The target is a bacterial DUF4258 domain-containing protein.

Target sequence: MINHILSLIDNNEYYITQHAHIEMYEELYTIEDVILGIKNGEIIEQYPEHKRGPCCLISGKTNKNRPIHIVTTTTQEKLIIITVYEPTKPKWISPTKRG

Starting antibody Fv, numbered sequentially along each chain: VH: QVQLVQSGAEVRKPGASVTVSCKTSGYTFDDYLLVWVRQAPGQGLEWMGVIALEDGKAYFAQKFKGRVTLTRDTSTSTVFMELSSLRSDDTAIYYCARDNNSGALLGVFRSLGFWGQGTLVTVSS VL: DIVMTQSPLSLPVTPGEAASISCRSSQSLLYTNGNNLLDWYLQKPGQSPQLLIYLASKQFTGVPHRFSGSGSGTEFTLKISRVEAEDVGVYYCMQSLSPRTFGQGTKVEIK

The predicted pose of the binder on its target:
């Protein structure tokens, strides 16, 4: 799963949803922050029944060591970046643990 | 044929509000981001903000936060930009522009390939 | 915010001559896939801006081949190989890394 995601990133085979794009502005994440977060991140949740098909939650870090969460599709020929946000309390007590 | 047609010129006094509309045609309305840019007389281009037409979520440049509202009406394929608490230095031509990403999904390519004709807003005492 | 600085701000040209416009960004526009998120726009007198070049070097649909873009990171150039009378107007670079900002513009005019 993660190797497929990383292959799509390396081949420039990804899209960012309108929603994720606005979230990047709000959270002050660049496209580079998202890509680096995926490359250094780990899959911490899976959502097989998501409306866009099977998805996962990746927890990673930006170049400035900010935590970043990215929700992406897992099985498609293109990676669809659906949601991007900084994990914060109370919903997340740490970058990898729900509250 | 992609078209963005804006409402006509407006004159306002300081402290008032103005709404500029941008009616779109020739593509699927809610598949793209729509951007607002302004240009004061004799000046360069200034990005104001963006709206996601799929869900209506918007982001504004810091200079305009608190004074700009972006809304859309999917049934008429129209986006509205409201600027409040007008000042004389808000006198400008206001443009809507479409992000060049195609379809319902956005890539990293975010150029402004299609522009409205512009709307002159004059704020005078 | 990423500051975009253009030079020159005014560029008188003779038709048939080459022209070159520079754009510098306060931080790199290169992201991990080797793409530079830099556009060039032309605003002809009395018209809306029009896209010429995207991703630093790619021509938009219908743009004449005499327009070319180059550069990477923080330094970018728009070249017009042979200026025509229809090329007069103000040229802007824009970064789209986020949030978007424009250069000050370069006014190209026939001398």
């Amino acid at each position: 799963m993660i190797n497929h995601i990383l292959s799509l990133i390396d081949n420039n085979e990804y899209y960012i949803t309108q929603h994720a794009h606005i979230e990047m502005y709000e959270e002050l994440y660049t496209i580079e922050d998202v890509i680096l977060g995926i490359k250094n991140g780990e899959i911490i949740e899976q959502y097989p029944e998501h409306k866009r098909g099977p998805c996962c939650l990746i927890s990673g870090k930006t170049n400035k060591n900010r935590p970043i969460h990215i929700v992406t599709t897992t099985t498609q020929e293109k990676l669809i970046i659906i949601t991007v946000y900084e994990p914060t309390k109370p919903k997340w007590i740490s970058p990898t643990k729900r509250g | 044929q992609v078209q963005l047609v804006q409402s006509g010129a407006e004159v306002r006094k300081p402290g008032a509000s103005v709404t500029v509309s941008c009616k779109t045609s020739g593509y699927t309305f809610d598949d793209y981001l729509l951007v607002w840019v302004r240009q004061a007389p004799g000046q360069g281009l200034e990005w104001m903000g963006v709206i996601a037409l799929e869900d209506g979520k918007a982001y504004f440049a810091q200079k305009f936060k608190g004074r700009v509202t972006l809304t859309r009406d999917t049934s008429t394929s129209t986006v509205f930009m409201e600027l409040s608490s007008l000042r004389s230095d808000d006198t400008a031509i206001y443009y809507c522009a479409r992000d060049n990403n195609s379809g319902a999904l956005l890539g990293v390519f975010r150029s402004l390939g299609f522009w409205g004709q512009g709307t002159l807003v004059t704020v005078s005492s | 915010d990423i500051v975009m600085t253009q030079s020159p701000l005014s560029l008188p040209v003779t038709p048939g001559e080459a022209a070159s416009i520079s754009c510098r960004s306060s931080q790199s526009l290169l992201y991990t896939n080797g793409n530079n998120l830099l556009d060039w726009y032309l605003q002809k007198p009395g018209q809306s801006p029009q896209l010429l070049i995207y991703l630093a070097s790619k021509q938009f649909t219908g743009v004449p081949h005499r327009f070319s873009g180059s550069g990477s990171g923080t330094e970018f150039t728009l070249k017009i190989s042979r200026v025509e009378a229809e090329d007069v107007g103000v040229y802007y670079c824009m970064q789209s890394l986020s949030p978007r900002t424009f250069g000050q513009g370069t006014k190209v005019e026939i001398k």

All structures and binding outcomes described here are computational predictions, not measurements.

The first round makes VH Y59→G + VH A104→I in the starting design, which serves as the template. VH Y59, in CDR-H2, packs against target Y25 and E26, while VH A104, in CDR-H3, grazes target Q18. The variant is predicted to be a weaker binder than the template. It has no reliable pose, so its contacts cannot be read. Loss of the aromatic ring is a plausible cause, though the bulkier isoleucine may also contribute.

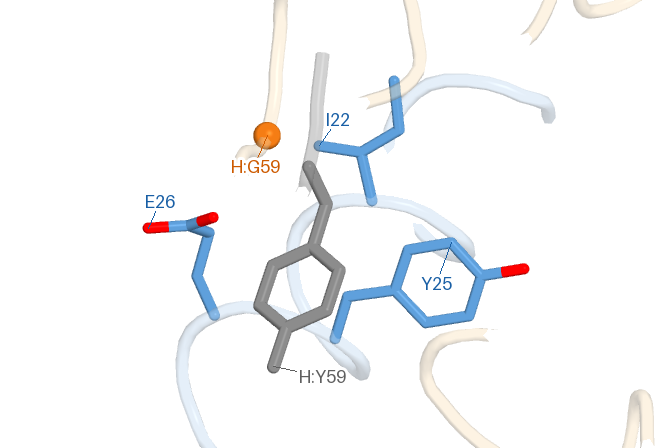
VH Y59→G beside target I22, Y25 and E26, with the old side chain gray, the new one orange and target residues blue, as in all close-ups. Here and below, any dashes link polar atoms that lie close in one sampled model; the description keeps to bonds found in a majority of the models.

The next mutation is VH L105→Y, at a CDR-H3 leucine resting on target Y15 and I80. On introducing it, we see essentially steady predicted binding, and the template is retained. The tyrosine only brushes target Y15 and K78, suggesting that the leucine's packing contributes little.

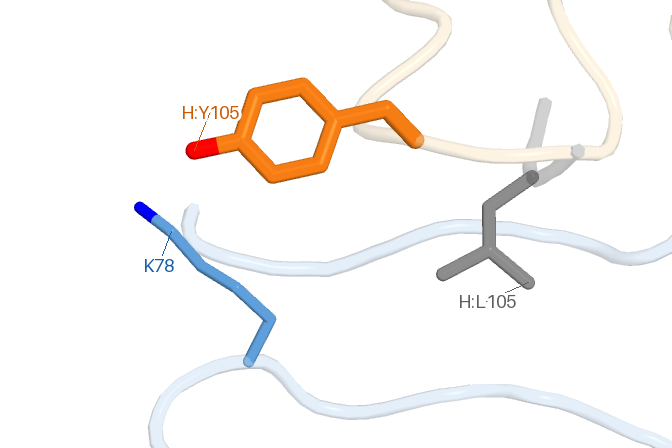
VH L105→Y near target K78, with the old binder overlaid on the new pose.

VH L105→R + VL L97→Y replaces the same leucine and one in CDR-L3 that lies against target T30. In the model, the pair seems not to matter for binding, and neither is kept. VH R105 makes only marginal contact with target Y14, while VL Y97 spans target T30 and E32. VH N101 takes over a hydrogen bond to target H21 from VH R110, so gains and losses may cancel.

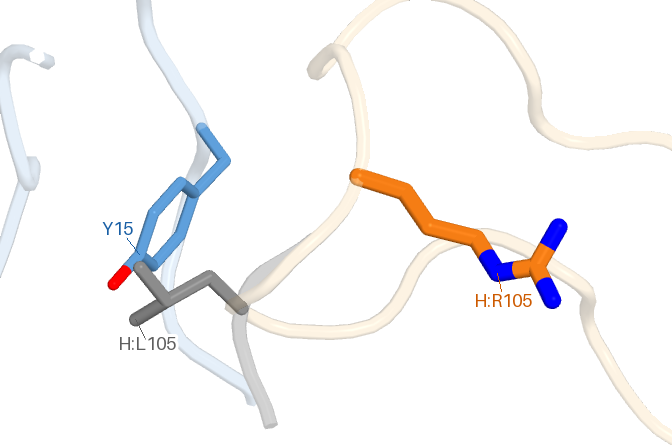
VH L105→R near target Y15, with the old binder overlaid on the new pose.

Round 4 tests VH A58→T + VH R110→A. VH A58, in CDR-H2, lightly touches target I22 and E26; VH R110, in CDR-H3, hydrogen-bonds to target H21 and packs against H21 and I31. The variant is a stronger predicted binder and becomes the template. VH T58 remains peripheral and VH A110 has no stable contact, but the pose shifts. The backbones of VH N101 and G103 now bond to target H21 and I16, respectively, while VL N33 loses its bond to target N12. Removing the long arginine may let CDR-H3 settle differently, although the two mutations are not tested separately.

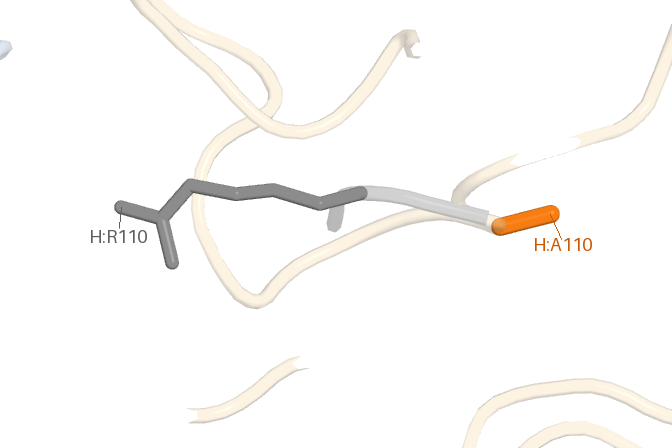
VH R110→A, with the old binder overlaid on the new pose and no target residue close enough to be drawn.

VH V108→S alters a CDR-H3 residue with no persistent target contact in this template. With it, we see much looser predicted binding, and it is discarded. The serine skims target H21 and I31, while the bonds from VH G103 to target I16 and from VL T32 to target Y14 disappear. The branched, hydrophobic valine probably supports the loop's shape, letting its neighbors bind.

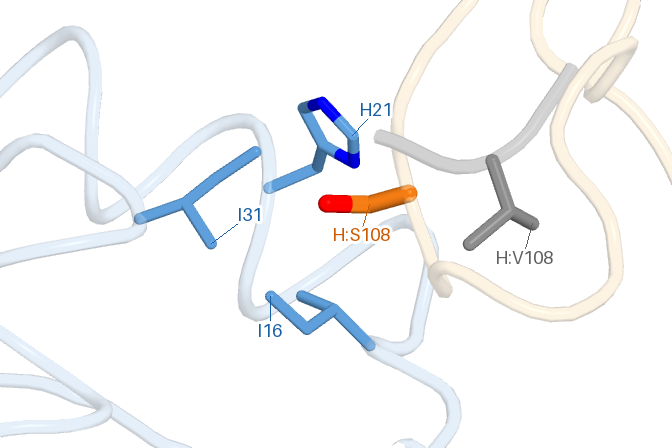
VH V108→S near target I16, H21 and I31, with the old binder overlaid on the new pose.

VL T32→S + VL L37→Y changes CDR-L1. VL T32 hydrogen-bonds to target Y14 and packs against E32, whereas VL L37 has no stable contact. The combination seems to hurt predicted binding and is dropped. VL Y37 reaches target I31, but VL S32 retains only faint contact with target E32 and I35, and VH N101 loses its backbone bond to target H21. The larger ring may disturb the neighboring loops, but either mutation could be responsible.

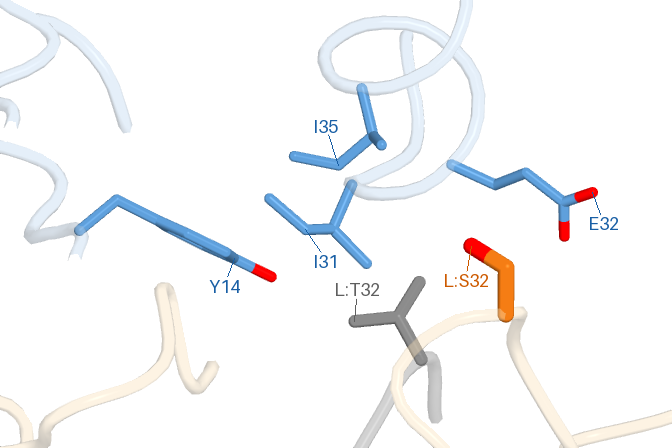
VL T32→S with target Y14, I31, E32 and I35.

Round 7 combines VH L53→T + VH G103→E + VL T32→S. VH L53, in CDR-H2, bonds through its backbone to target Q18, VH G103 pairs with the backbone of target I16, and VL T32 contacts target Y14 and E32. The variant is predicted to bind more strongly and becomes the template. In a shifted pose, VH T53 keeps the Q18 bond and the VL S32 backbone bonds to target E32. VH E103 packs against target Y15 and forms salt bridges with R52 and K78, while VH N101 picks up the bond to target I16. VH D31 and D55 lose their bonds to target Q18 and H19. Placing a carboxylate between two basic residues is an attractive explanation, but its contribution is not isolated.

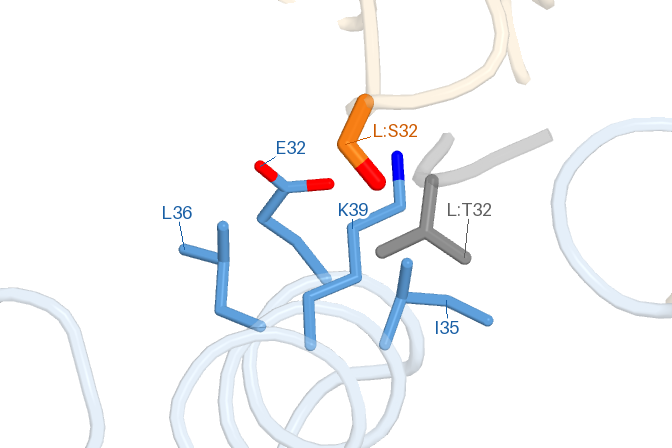
VL T32→S with target E32, I35, L36 and K39, with the old binder overlaid on the new pose.

Next comes VH N101→R + VL Y31→F + VL L97→N. VH N101 hydrogen-bonds to target H21 and the I16 backbone. VL Y31, in CDR-L1, bonds to target Y14 and covers I31, E32 and I35, and VL L97 touches target T30. Introducing all three gives looser predicted binding, so the template stands. VL F31 keeps the packing without the hydrogen bond, and VL N97 still meets target T30. VH R101 makes neither of the asparagine's bonds, and VH G107 loses its backbone pairing with target Y14. A short amide likely fits this site better than arginine, though the other mutations may share the cost.

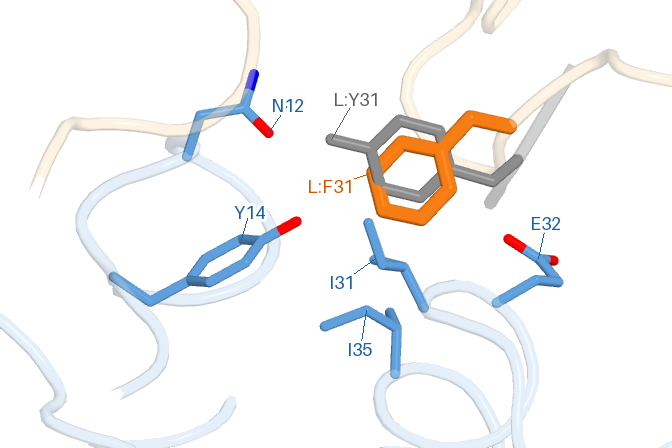
VL Y31→F with target N12, Y14, I31, E32 and I35.

VH L33→E + VH A52→N replaces two nonpolar residues: the CDR-H1 leucine packs against target Q18 and H21, and the CDR-H2 alanine against target Q18 and I22. The pair seems to hurt predicted binding severely and is not kept. No dependable pose emerges. Burying a charge and a larger polar group against this helix is probably costly, although their separate effects are unknown.

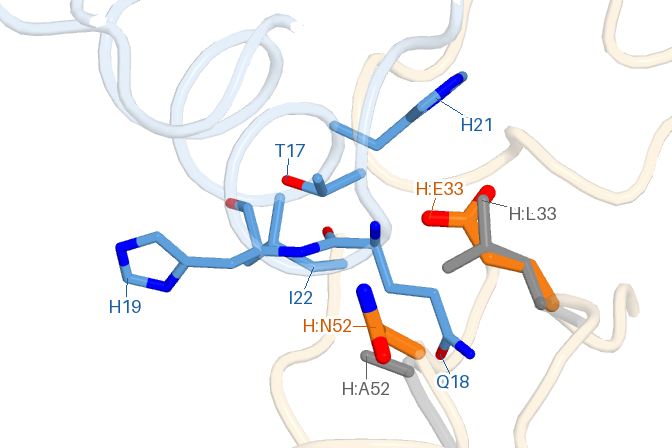
VH L33→E + VH A52→N near target T17, Q18, H19, H21 and I22, with the variant overlaid on the earlier design's pose.

VL Y31→T shortens the residue that bonds to target Y14 and covers I31, E32 and I35. The variant is a stronger predicted binder and becomes the template. The threonine still packs against target E32 and I35, and its neighbors gain hydrogen bonds: VL S32 to target E32, and VL N33 to the backbone of target I9. Removing the ring, which phenylalanine preserved, seems to let CDR-L1 sit more closely against the target.

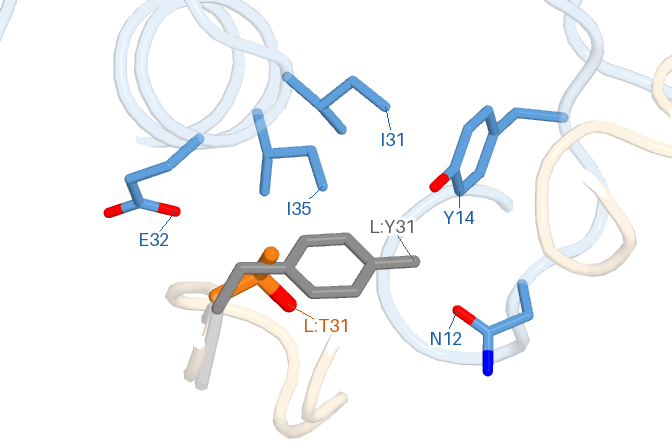
VL Y31→T with target N12, Y14, I31, E32 and I35.

VH D30→Y changes a CDR-H1 residue whose backbone bonds to target Q18. With this mutation we see steady predicted binding, and the template is unchanged. Tyrosine makes the same backbone bond, which likely explains why so different a side chain is tolerated.

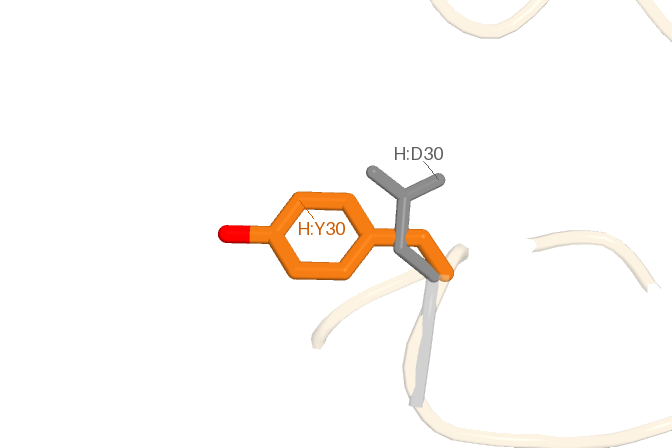
VH D30→Y, with no target residue close enough to be drawn.

Round 12 tests VL N33→W + VL S96→D + VL R100→L. VL N33 bonds to target N12 and the I9 backbone and packs against I9 and I35. In CDR-L3, VL S96 and R100 just reach target I31 and Y25, respectively. The set seems to hurt modelled binding and is discarded. The tryptophan covers more surface and keeps the N12 bond, but loses the bond to I9, and VL T31 comes away from target E32 and I35. Neither VL D96 nor L100 holds a contact. The indole may crowd CDR-L1, though the CDR-L3 changes could also matter.

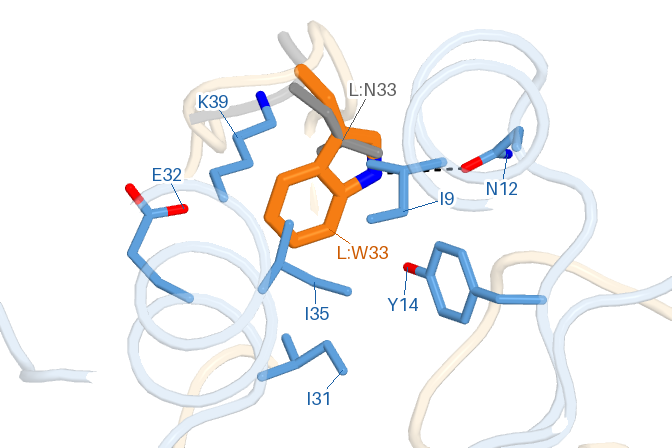
VL N33→W with target I9, N12, Y14, I31, E32, I35 and K39.

In VL S32→Y + VL L97→Y, the original serine bonds to target E32 through both backbone and side chain and touches K39. The leucine packs against target T30 and E32 and pairs with the I31 backbone. The variant is predicted to be a weaker binder and is not adopted. VL Y32 reaches target L36 but loses the side-chain bond to E32, and VL Y97 loses the backbone pairing. The added bulk apparently does not repay these hydrogen bonds.

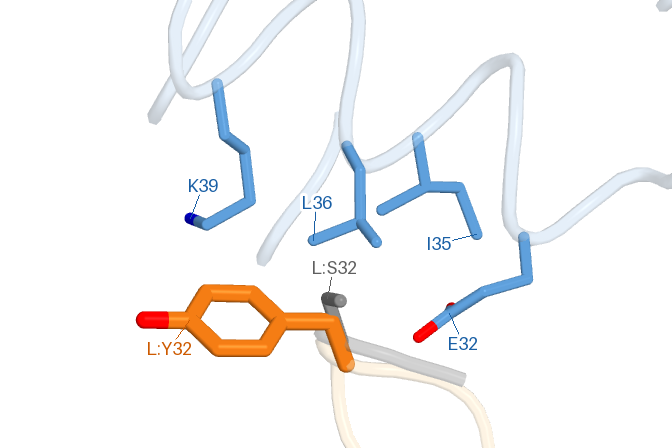
VL S32→Y with target E32, I35, L36 and K39.

VH G107→S + VL S32→V + VL L97→R revisits those two VL sites, with their bonds to target E32 and I31, and adds the CDR-H3 glycine that pairs with the target Y14 backbone. Here we see far looser predicted binding, and the template stays. VH S107 loses stable contact, VL V32 makes neither bond to E32, and VL R97 gains a salt bridge to E32 but loses the I31 pairing. The loop may need glycine's conformational freedom, but all three sites lose hydrogen bonds, so no single cause can be assigned.

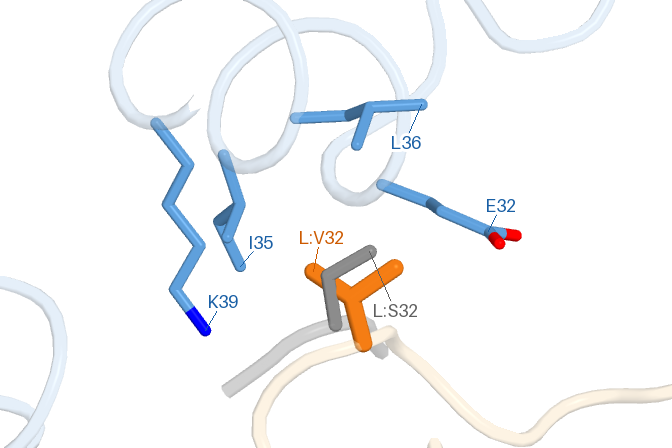
VL S32→V with target E32, I35, L36 and K39.

VH V50→I adds one carbon to a CDR-H2 residue packed against target Y25. It seems not to matter for predicted binding and is not carried forward. Isoleucine meets the same ring, suggesting that either branched aliphatic side chain suffices.

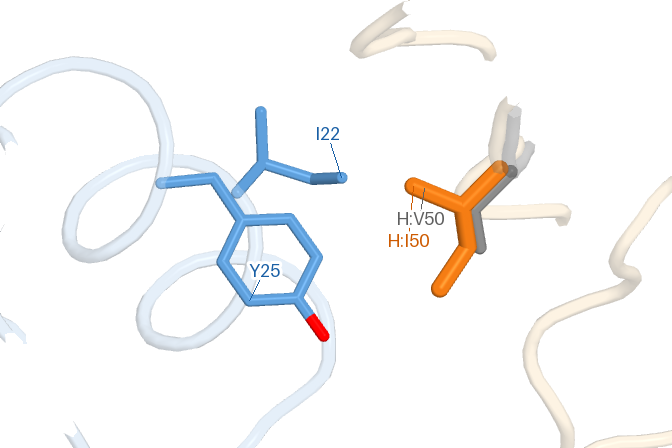
VH V50→I with target I22 and Y25.

Round 16 makes VH Y59→P + VL S32→T. The tyrosine lies against target Y25 and E26, and the serine bonds twice to target E32 and touches K39. The variant is a weaker predicted binder and is dropped. VL T32 preserves the serine's contacts, whereas VH P59 packs against target I22 and Y25 but misses E26. VL L97 also loses its pairing with target I31. As in the first round, removal of the tyrosine is a likely, though unisolated, cause.

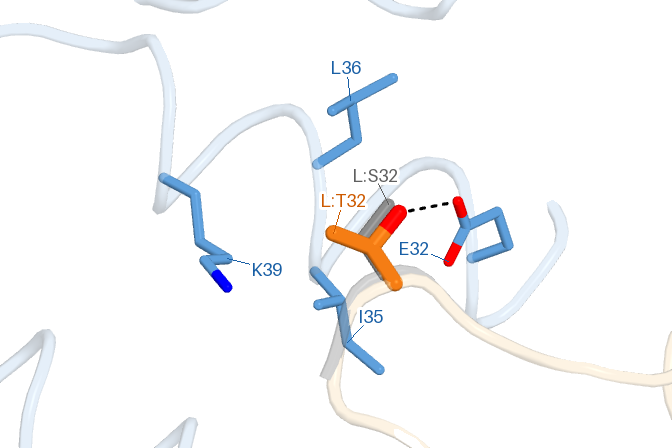
VL S32→T with target E32, I35, L36 and K39.

The best design is the template from round 10, carrying VH L53→T + VH A58→T + VH G103→E + VH R110→A + VL Y31→T + VL T32→S. It has a confidently modelled interface and is predicted to bind far better than the starting design.

Final sequence: VH: QVQLVQSGAEVRKPGASVTVSCKTSGYTFDDYLLVWVRQAPGQGLEWMGVIATEDGKTYFAQKFKGRVTLTRDTSTSTVFMELSSLRSDDTAIYYCARDNNSEALLGVFASLGFWGQGTLVTVSS VL: DIVMTQSPLSLPVTPGEAASISCRSSQSLLTSNGNNLLDWYLQKPGQSPQLLIYLASKQFTGVPHRFSGSGSGTEFTLKISRVEAEDVGVYYCMQSLSPRTFGQGTKVEIK

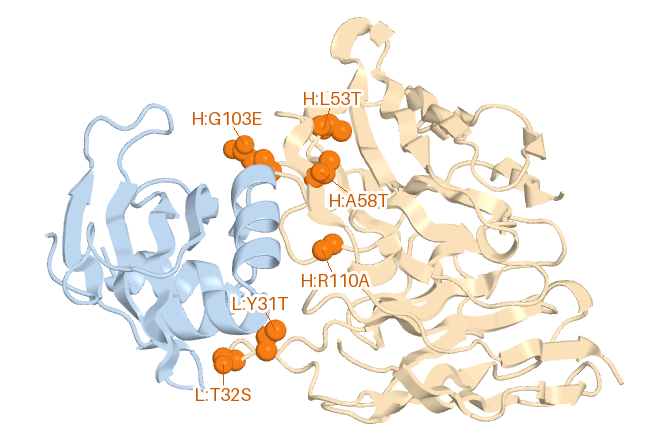
The final complex, with the target pale blue, the binder pale orange and side chains that differ from the start shown as orange spheres.

Against the target helix bearing Q18, H21, I22 and Y25, the predictions favor nonpolar residues at VH 33, 50 and 52, tyrosine at VH 59, and backbone bonds to Q18 from VH 30, 53 and 54. Along target Y14 to I16, they favor a CDR-H3 with asparagine at VH 101, glycine at 107, valine at 108 and a small residue at 110, with glutamate at 103 facing target R52 and K78. Around target I9, N12, E32 and I35, they favor small polar residues at VL 31 to 33, with VL L97 pairing with the target I31 backbone. VH 30 tolerates tyrosine, as did VH 105 in the starting design.

The predictions disfavor serine at VH 108 and, with less certainty because the mutations come in groups, polar residues at VH 33 and 52, loss of the VH 59 ring, and bulky CDR-L1 side chains that trade hydrogen bonds for surface contact.